# Editing an antibody Fv against a SnoaL-like protein

Target, a bacterial SnoaL-like domain-containing protein: MDIRATLTELCEAFNAHDLDRIMAFFADDCVLEMPRGAEPWGTRCEGKRSVRDALATRFEGLPDVHYGSGQHFADEAANTGMSKWTLTGTTREGVKKEVRGCDFYTFRDGKVIRKDSYWKIVE

Starting binder, heavy-chain and light-chain variable domains: VH: QVQLVQSGAEVKKPGSSVKVSCKASGYTDTSFTIHWVRQAPGQGLEWIGVIISLEDKTAYNQKFKGRATITADKSTSTAYMELSSLRSEDTAVYYCARDYYDFDEFVFLLDVWGQGTLVTVSS VL: QIQLTQSPSSLSASVGDRVTITCSASSSVLWMYWYQQKPGKAPKAWIYKTSNLQSGVPSRFSGSGSGTDYTLTISSLQPEDFATYYCQQFYGLRATFGGGTKVEIK

Co-folded model of the target and the binder:
Amino acid sequence: MDIRATLTELCEAFNAHDLDRIMAFFADDCVLEMPRGAEPWGTRCEGKRSVRDALATRFEGLPDVHYGSGQHFADEAANTGMSKWTLTGTTREGVKKEVRGCDFYTFRDGKVIRKDSYWKIVE
Amino acid sequence: QVQLVQSGAEVKKPGSSVKVSCKASGYTDTSFTIHWVRQAPGQGLEWIGVIISLEDKTAYNQKFKGRATITADKSTSTAYMELSSLRSEDTAVYYCARDYYDFDEFVFLLDVWGQGTLVTVSS
Amino acid sequence: QIQLTQSPSSLSASVGDRVTITCSASSSVLWMYWYQQKPGKAPKAWIYKTSNLQSGVPSRFSGSGSGTDYTLTISSLQPEDFATYYCQQFYGLRATFGGGTKVEIK
Repeated sequence: MDIRATLTELCEAFNAHDLDRIMAFFADDCVLEMPRGAEPWGTRCEGKRSVRDALATRFEGLPDVHYGSGQHFADEAANTGMSKWTLTGTTREGVKKEVRGCDFYTFRDGKVIRKDSYWKIVE
Repeated sequence: QVQLVQSGAEVKKPGSSVKVSCKASGYTDTSFTIHWVRQAPGQGLEWIGVIISLEDKTAYNQKFKGRATITADKSTSTAYMELSSLRSEDTAVYYCARDYYDFDEFVFLLDVWGQGTLVTVSS
Repeated sequence: QIQLTQSPSSLSASVGDRVTITCSASSSVLWMYWYQQKPGKAPKAWIYKTSNLQSGVPSRFSGSGSGTDYTLTISSLQPEDFATYYCQQFYGLRATFGGGTKVEIK
């Protein structure tokens, strides 16, 4: 598989807010580690339904969210990839947000089994 | 700070309609998300639906099968819930509640509630 | 559609008692929310994201759980804690509430 091409297509699906298209990239036993939570890994969402719900929350909270300036990296031998981006969006209260972040991906049989997300903290 | 003020109590005959208003004050913009929840006497809370004014998007509890219509007037920061074909079982207190997206926690919460509107459907 | 079942539906307790309220979901949910409601008043947001106390909520309250099973605990019941407590979850845009647990004075 071409991991960099896959990550480009996945980012396009995210920017379309197309949950069905996004989740088609994920394995049934996928895991999302969100950048916030009480644990060193943030909040861990296990399985397609839990991951879908967490991503839906993102699009519902930031209806205009966009991941711009995307760069994608791959280690094909390790079945891993990374995307870095600049997120922009507006909260429902009209507050504009801009934050840089990245996601680390682990693949199995052409599907994402882990998405480990990291965001800058804007103070 | 946001406050939600609802229209006054109503007494209705079976088969008629009611339209309850929920005016937000203390908002700094015209974007808002409002849920409608009802509570029959001695009963629990029942979700009716939601409107996201930024996207002009609604979702409804299937139980109300086209009887409920949720709208918003952004110029007055007011949400409305209309329930048609009223029955005695629709006697309840109707609440509006603000859906607040916590960007740093990536979660929604219903943090501000209106005072409630008693709708009595009498035979 | 996700159903939330609270247990018990009501309980009687004395000031100082430890109280535990459970909320079971028909399928796994990401987070549980809790609301306190006193007679004739609107519900108040109490616990969000399973375990986070809303501002002004006393530290004697706690929330826990994961998957399908969640709890609200009051470590030492106070007179102002007599109320009905509701659990709630989000599924997409949709909210679902539990049936409530009424905590009464013994």

The site on the target spanned helical residues from R49 to G61, strand residues including M34, T43 and W119, and a loop carrying R92 and E93. Numbering is sequential along each chain, not by an antibody scheme.

All structures and binding effects described here came from computational prediction, not from laboratory measurement. Each variant was built on the baseline, the best design so far, and compared with it.

## Heavy-chain F106D

F106, in CDR-H3, lay against target M34, P35, R36 and W119. With F106D, the binder was predicted to bind much more tightly, and this became the baseline.

The aspartate touched target M34 and T57, salt-bridged to R58 and hydrogen-bonded to its backbone. Heavy-chain Y101 and the F103 backbone also gained hydrogen bonds to R58. A small acid probably helped organize the loop around this arginine, outweighing a few contacts lost elsewhere.

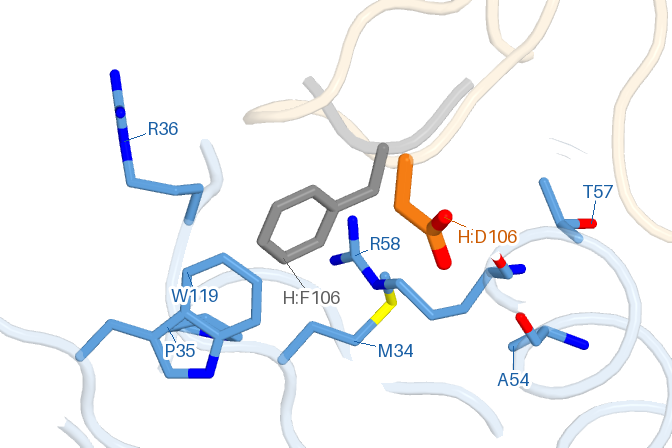
Heavy-chain F106D, old side chain gray and new orange, with target residues including M34 and R58 in blue. The close-ups each come from a single predicted structure, whose polar contacts are dashed; the discussion ignores those that don't recur across predictions.

## Heavy-chain D106Y

Tyrosine replaced the aspartate paired with target R58. With D106Y in place, the binder was expected to underperform the baseline by far.

No reliable pose emerged. Like the earlier phenylalanine, tyrosine is bulky and uncharged, which likely made it a poorer partner for arginine.

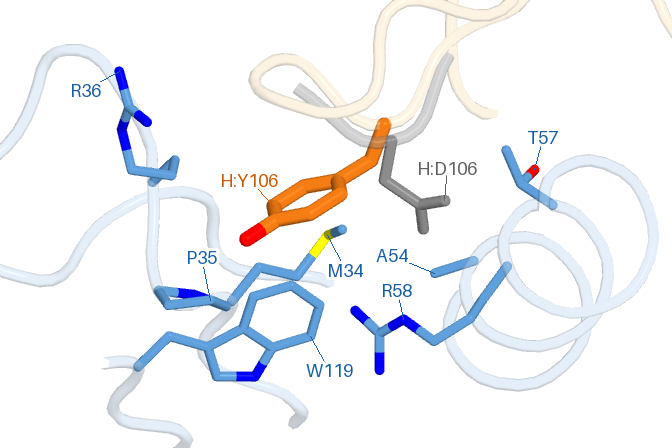
Heavy-chain D106Y, with target M34, R58 and W119.

## Heavy-chain L54V and E55T

In CDR-H2, L54 rested on target R92, and E55 grazed P63. Following L54V and E55T, predicted binding was reduced.

Neither new residue held a steady contact, and heavy-chain D104 lost a salt bridge to target R36. The shorter side chains may have lacked reach, though their separate effects were unknown.

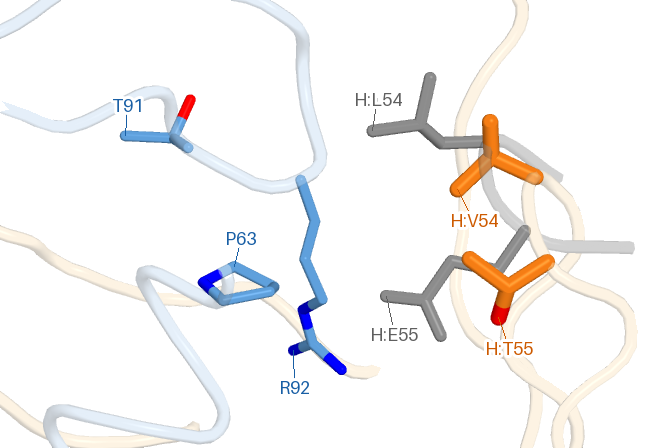
Heavy-chain L54V and E55T, with target P63 and R92.

## Light-chain L93Y

L93, in CDR-L3, only brushed target E60 and R92. Given L93Y, the variant was expected to roughly equal the baseline, so leucine stayed.

The ring settled against R92, apparently adding little where the heavy chain already made contact.

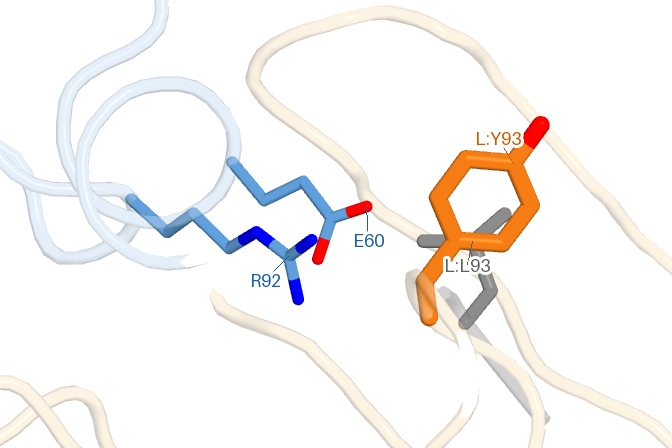
Light-chain L93Y, with target E60 and R92.

## Heavy-chain F103Y and F108R

F103 nestled among target R58, L62, L87, K97 and W119, while F108 covered T57, E60 and G61. F103Y with F108R brought a large loss in predicted affinity.

The complex could not be modelled with confidence. A hydroxyl in a largely hydrophobic pocket, a positive charge near target R92, or both could have been responsible.

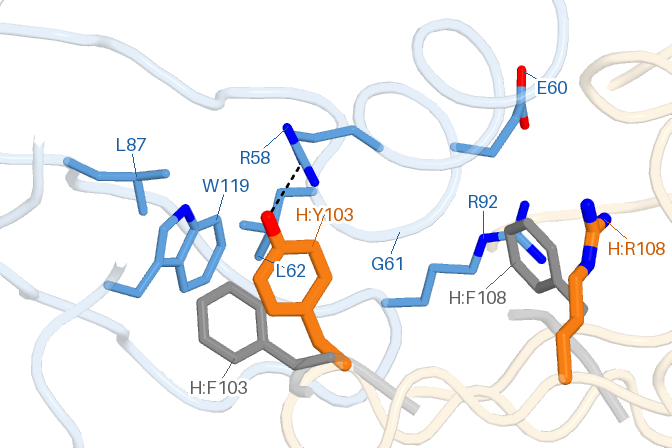
Heavy-chain F103Y and F108R, with target E60, L62, R92 and W119.

## Light-chain Y91K

Y91, in CDR-L3, made only glancing contact with target R49. Given Y91K, the model expected improved binding, and the edit joined the baseline.

The lysine formed a salt bridge with target D53. That attraction presumably outweighed both the nearby positive charge of R49 and a lost hydrogen bond between R49 and the light-chain S28 backbone.

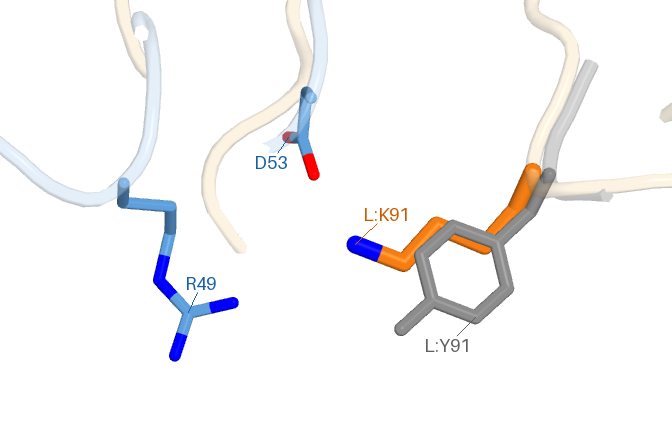
Light-chain Y91K, with target R49 and D53.

## Heavy-chain T33V and light-chain L93G

Heavy-chain T33, in CDR-H1, and light-chain L93 each skimmed target R92. With T33V and L93G, the binder was computed to bind more tightly, and both were carried forward.

V33 pressed against R92, while G93 grazed E60. Heavy-chain F103 also reached target V99, and light-chain K49 hydrogen-bonded to target T43. Valine may have suited the arginine's hydrocarbon stem, or glycine may have relaxed its loop; neither edit was tested alone.

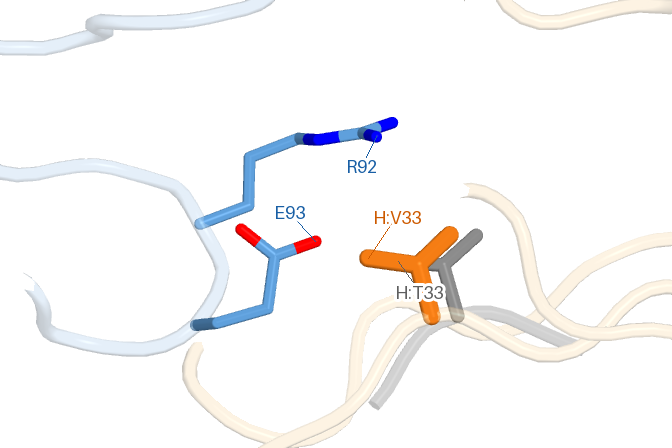
Heavy-chain T33V, with target R92 and E93.

## Heavy-chain Y100S

Y100, in CDR-H3, scarcely reached target R92 and E93. With Y100S in place, the binder was predicted to roughly match the baseline, which was retained.

Serine brushed E93, and light-chain L30 gained contact with target S50. The ring had probably contributed little.

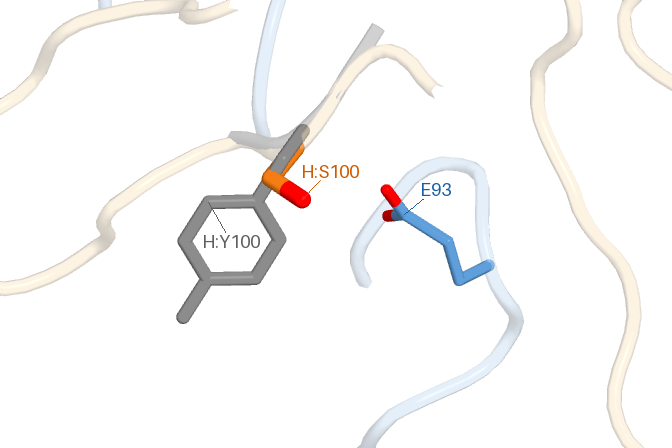
Heavy-chain Y100S, with target E93.

## Heavy-chain D29N

D29, in CDR-H1, lightly touched target E93 and V95. Following D29N, modelled binding was essentially unaltered, and the edit was not kept.

Asparagine hydrogen-bonded to the E93 backbone. At the interface rim, such a bond may merely replace one with water.

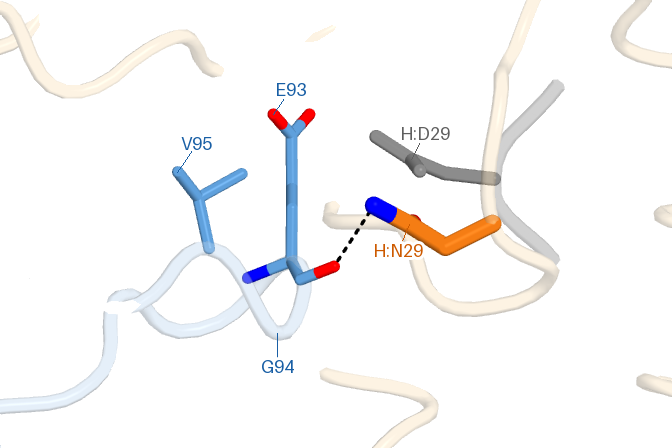
Heavy-chain D29N, with target E93, G94 and V95.

## Heavy-chain F103G and light-chain W31M

Heavy-chain F103 sat among target L62, L87, K97, V99 and W119, and light-chain W31, in CDR-L1, covered T43 and C45. Given F103G and W31M, the variant was expected to fall far short of the baseline.

There was no dependable pose to inspect. Removing two aromatic side chains likely sacrificed considerable packing, but the loss could not be divided between them.

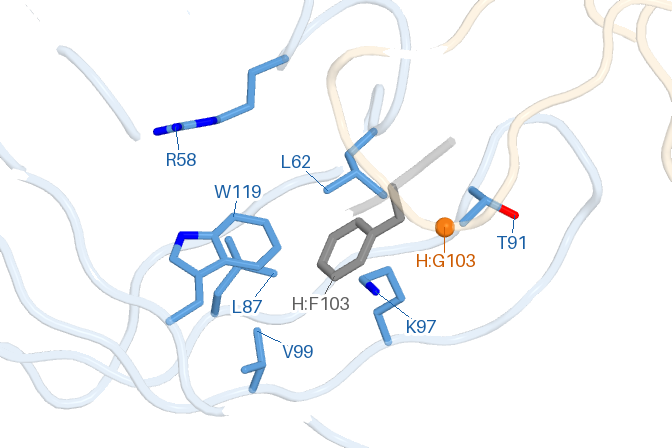
Heavy-chain F103G, with target L62, L87, V99 and W119.

## Heavy-chain F108R and light-chain S27N

Heavy-chain F108 lay across target T57, E60, G61 and R92, while light-chain S27 grazed R49. F108R with S27N gave a large drop in computed affinity.

R108 salt-bridged to target E60 but sat close to R92, which lost its bridge to heavy-chain D99 and gained one to heavy-chain E55. N27 made no lasting contact. Charge repulsion could explain why both variants carrying F108R fared poorly, although neither isolated it.

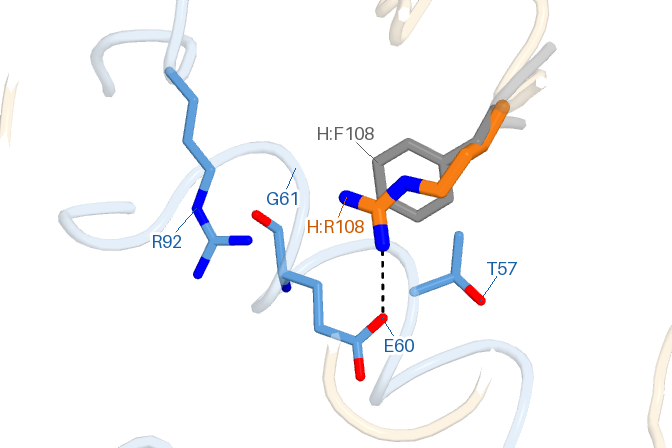
Heavy-chain F108R, with target E60 and R92.

## Heavy-chain D29Y and Y101D

D29 skimmed target E93 and V95, while Y101 hydrogen-bonded to R58 and rested on G61. Given D29Y and Y101D, the model expected greatly diminished binding.

Y29 packed against E93 and V95, but D101 made only faint contacts. Heavy-chain F103 lost its hydrogen bond to target R58 and its packing with L62 and L87. This suggested that Y101 had braced the loop, though D29Y may also have mattered.

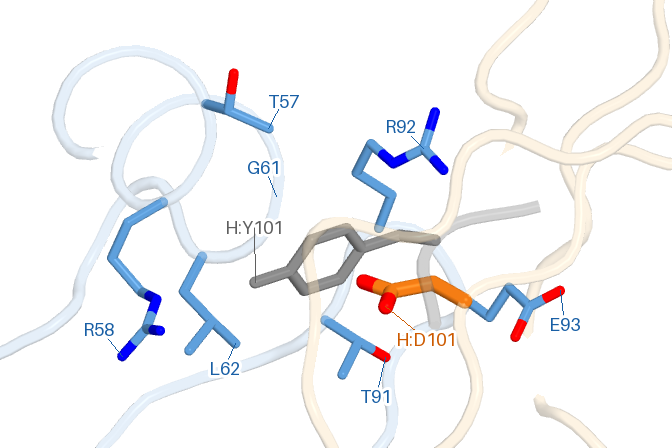
Heavy-chain Y101D, with target R58, G61 and R92.

## Light-chain K49S and G93H

K49, in CDR-L2, leaned on target T43 and hydrogen-bonded to it, and G93 hardly met E60. With K49S and G93H, the binder was predicted to bind less tightly.

Histidine hydrogen-bonded to E60, but serine found no steady partner, and target R92 lost its contacts with heavy-chain D99 and F108. Either loss might have outweighed the new bond.

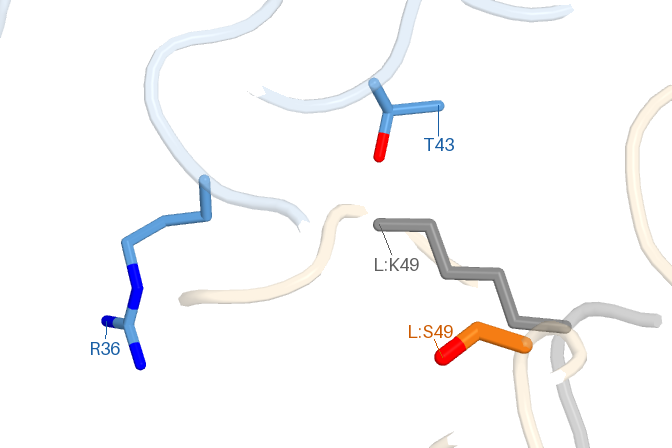
Light-chain K49S, with target R36 and T43.

## Light-chain S28D

S28, in CDR-L1, lay against target R49. With S28D in place, the binder was expected to perform about as well as the baseline, and serine stayed.

Aspartate kept the contact without forming a salt bridge. Placing opposite charges near each other was apparently not enough.

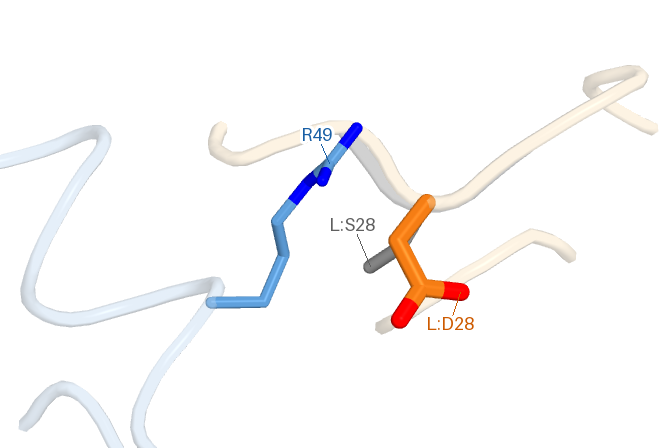
Light-chain S28D, with target R49.

## Heavy-chain V107A

V107, in CDR-H3, made marginal contact with target T57. Following V107A, predicted binding was about the same, and the baseline stood.

Alanine touched T57 just as lightly, suggesting that this side chain bore little load. Light-chain K49 lost its hydrogen bond to target T43 without evident cost.

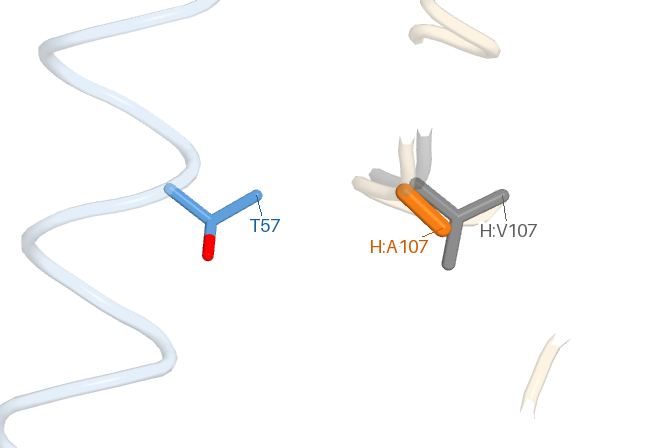
Heavy-chain V107A, with target T57.

## Heavy-chain D106Q and light-chain K91W

Heavy-chain D106 touched target M34 and T57 and salt-bridged to R58; light-chain K91 by now only grazed D53. Given D106Q and K91W, the variant was expected to fall short of the baseline.

Glutamine contacted M34 and W119 and hydrogen-bonded to R58, while tryptophan had no stable contact. Heavy-chain Y101 and F103 lost their hydrogen bonds to R58. This fitted a preference for negative charge at position 106, although the lysine was removed too.

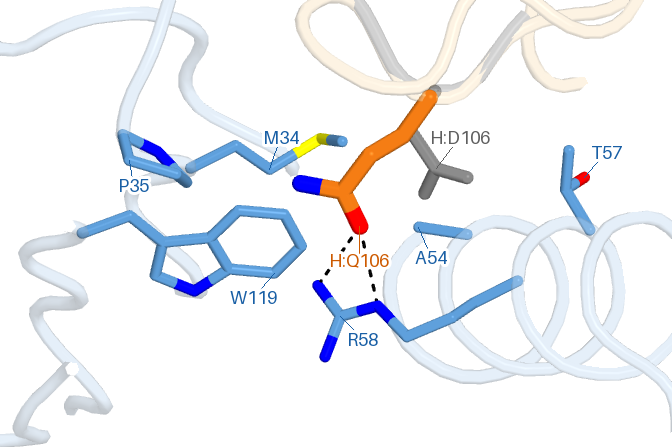
Heavy-chain D106Q, with target M34, R58 and W119.

## Heavy-chain F108Y

F108 spanned target T57, E60, G61 and R92. F108Y, which added just a hydroxyl, produced a loss in predicted affinity.

Tyrosine stayed against T57 and R92 and hydrogen-bonded to E60, but no longer packed against E60 or G61. Accommodating the hydroxyl probably disturbed the ring's close fit on the helix.

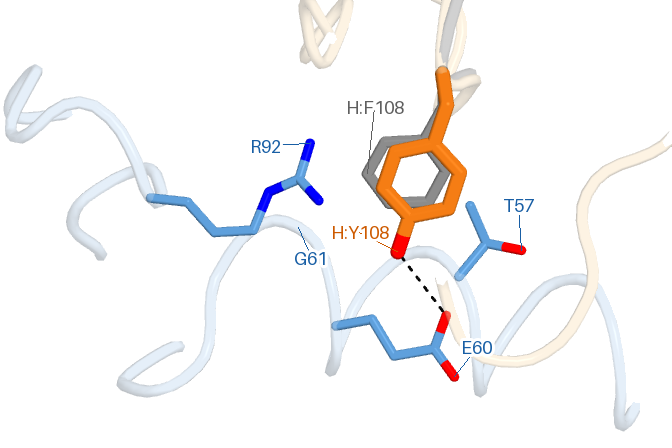
Heavy-chain F108Y, with target T57, E60, G61 and R92.

## The final design and what the target favored

The best design combined heavy-chain T33V and F106D with light-chain Y91K and L93G. Its interface was modelled confidently, and it was predicted to bind far better than the start.

Final sequence: VH: QVQLVQSGAEVKKPGSSVKVSCKASGYTDTSFVIHWVRQAPGQGLEWIGVIISLEDKTAYNQKFKGRATITADKSTSTAYMELSSLRSEDTAVYYCARDYYDFDEDVFLLDVWGQGTLVTVSS VL: QIQLTQSPSSLSASVGDRVTITCSASSSVLWMYWYQQKPGKAPKAWIYKTSNLQSGVPSRFSGSGSGTDYTLTISSLQPEDFATYYCQQFKGGRATFGGGTKVEIK

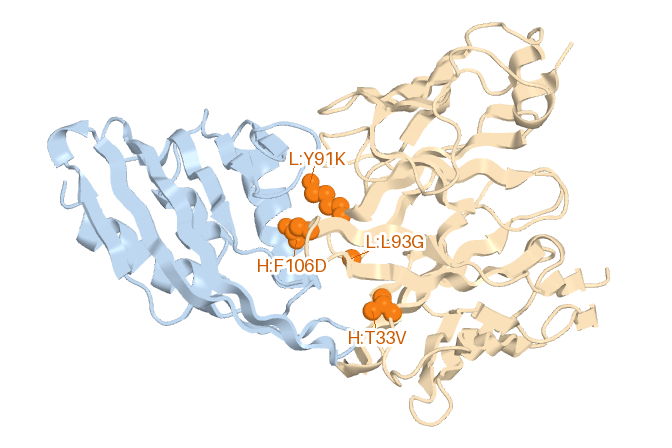
The final complex, with the target pale blue, the binder pale orange and side chains that differ from the start as orange spheres.

The predictions favored a binder built around two target arginines. At R58, they preferred aspartate at heavy-chain 106, supported by Y101 and by F103, whose ring occupied the neighboring hydrophobic pocket. At R92, they favored nonpolar packing from heavy-chain V33, I52, L54 and F108, plus a salt bridge from D99. On the light chain, lysine was preferred at 91, near target D53, while W31 and K49 covered target T43.

Heavy-chain 29, 100 and 107 and light-chain 28 each tolerated a substitution without benefit. The predictions argued against aromatics at heavy-chain 106 and a hydroxyl at 108. Paired edits also cautioned against a positive charge beside target R92 and against replacing heavy-chain Y101 or F103, even when new contacts appeared elsewhere.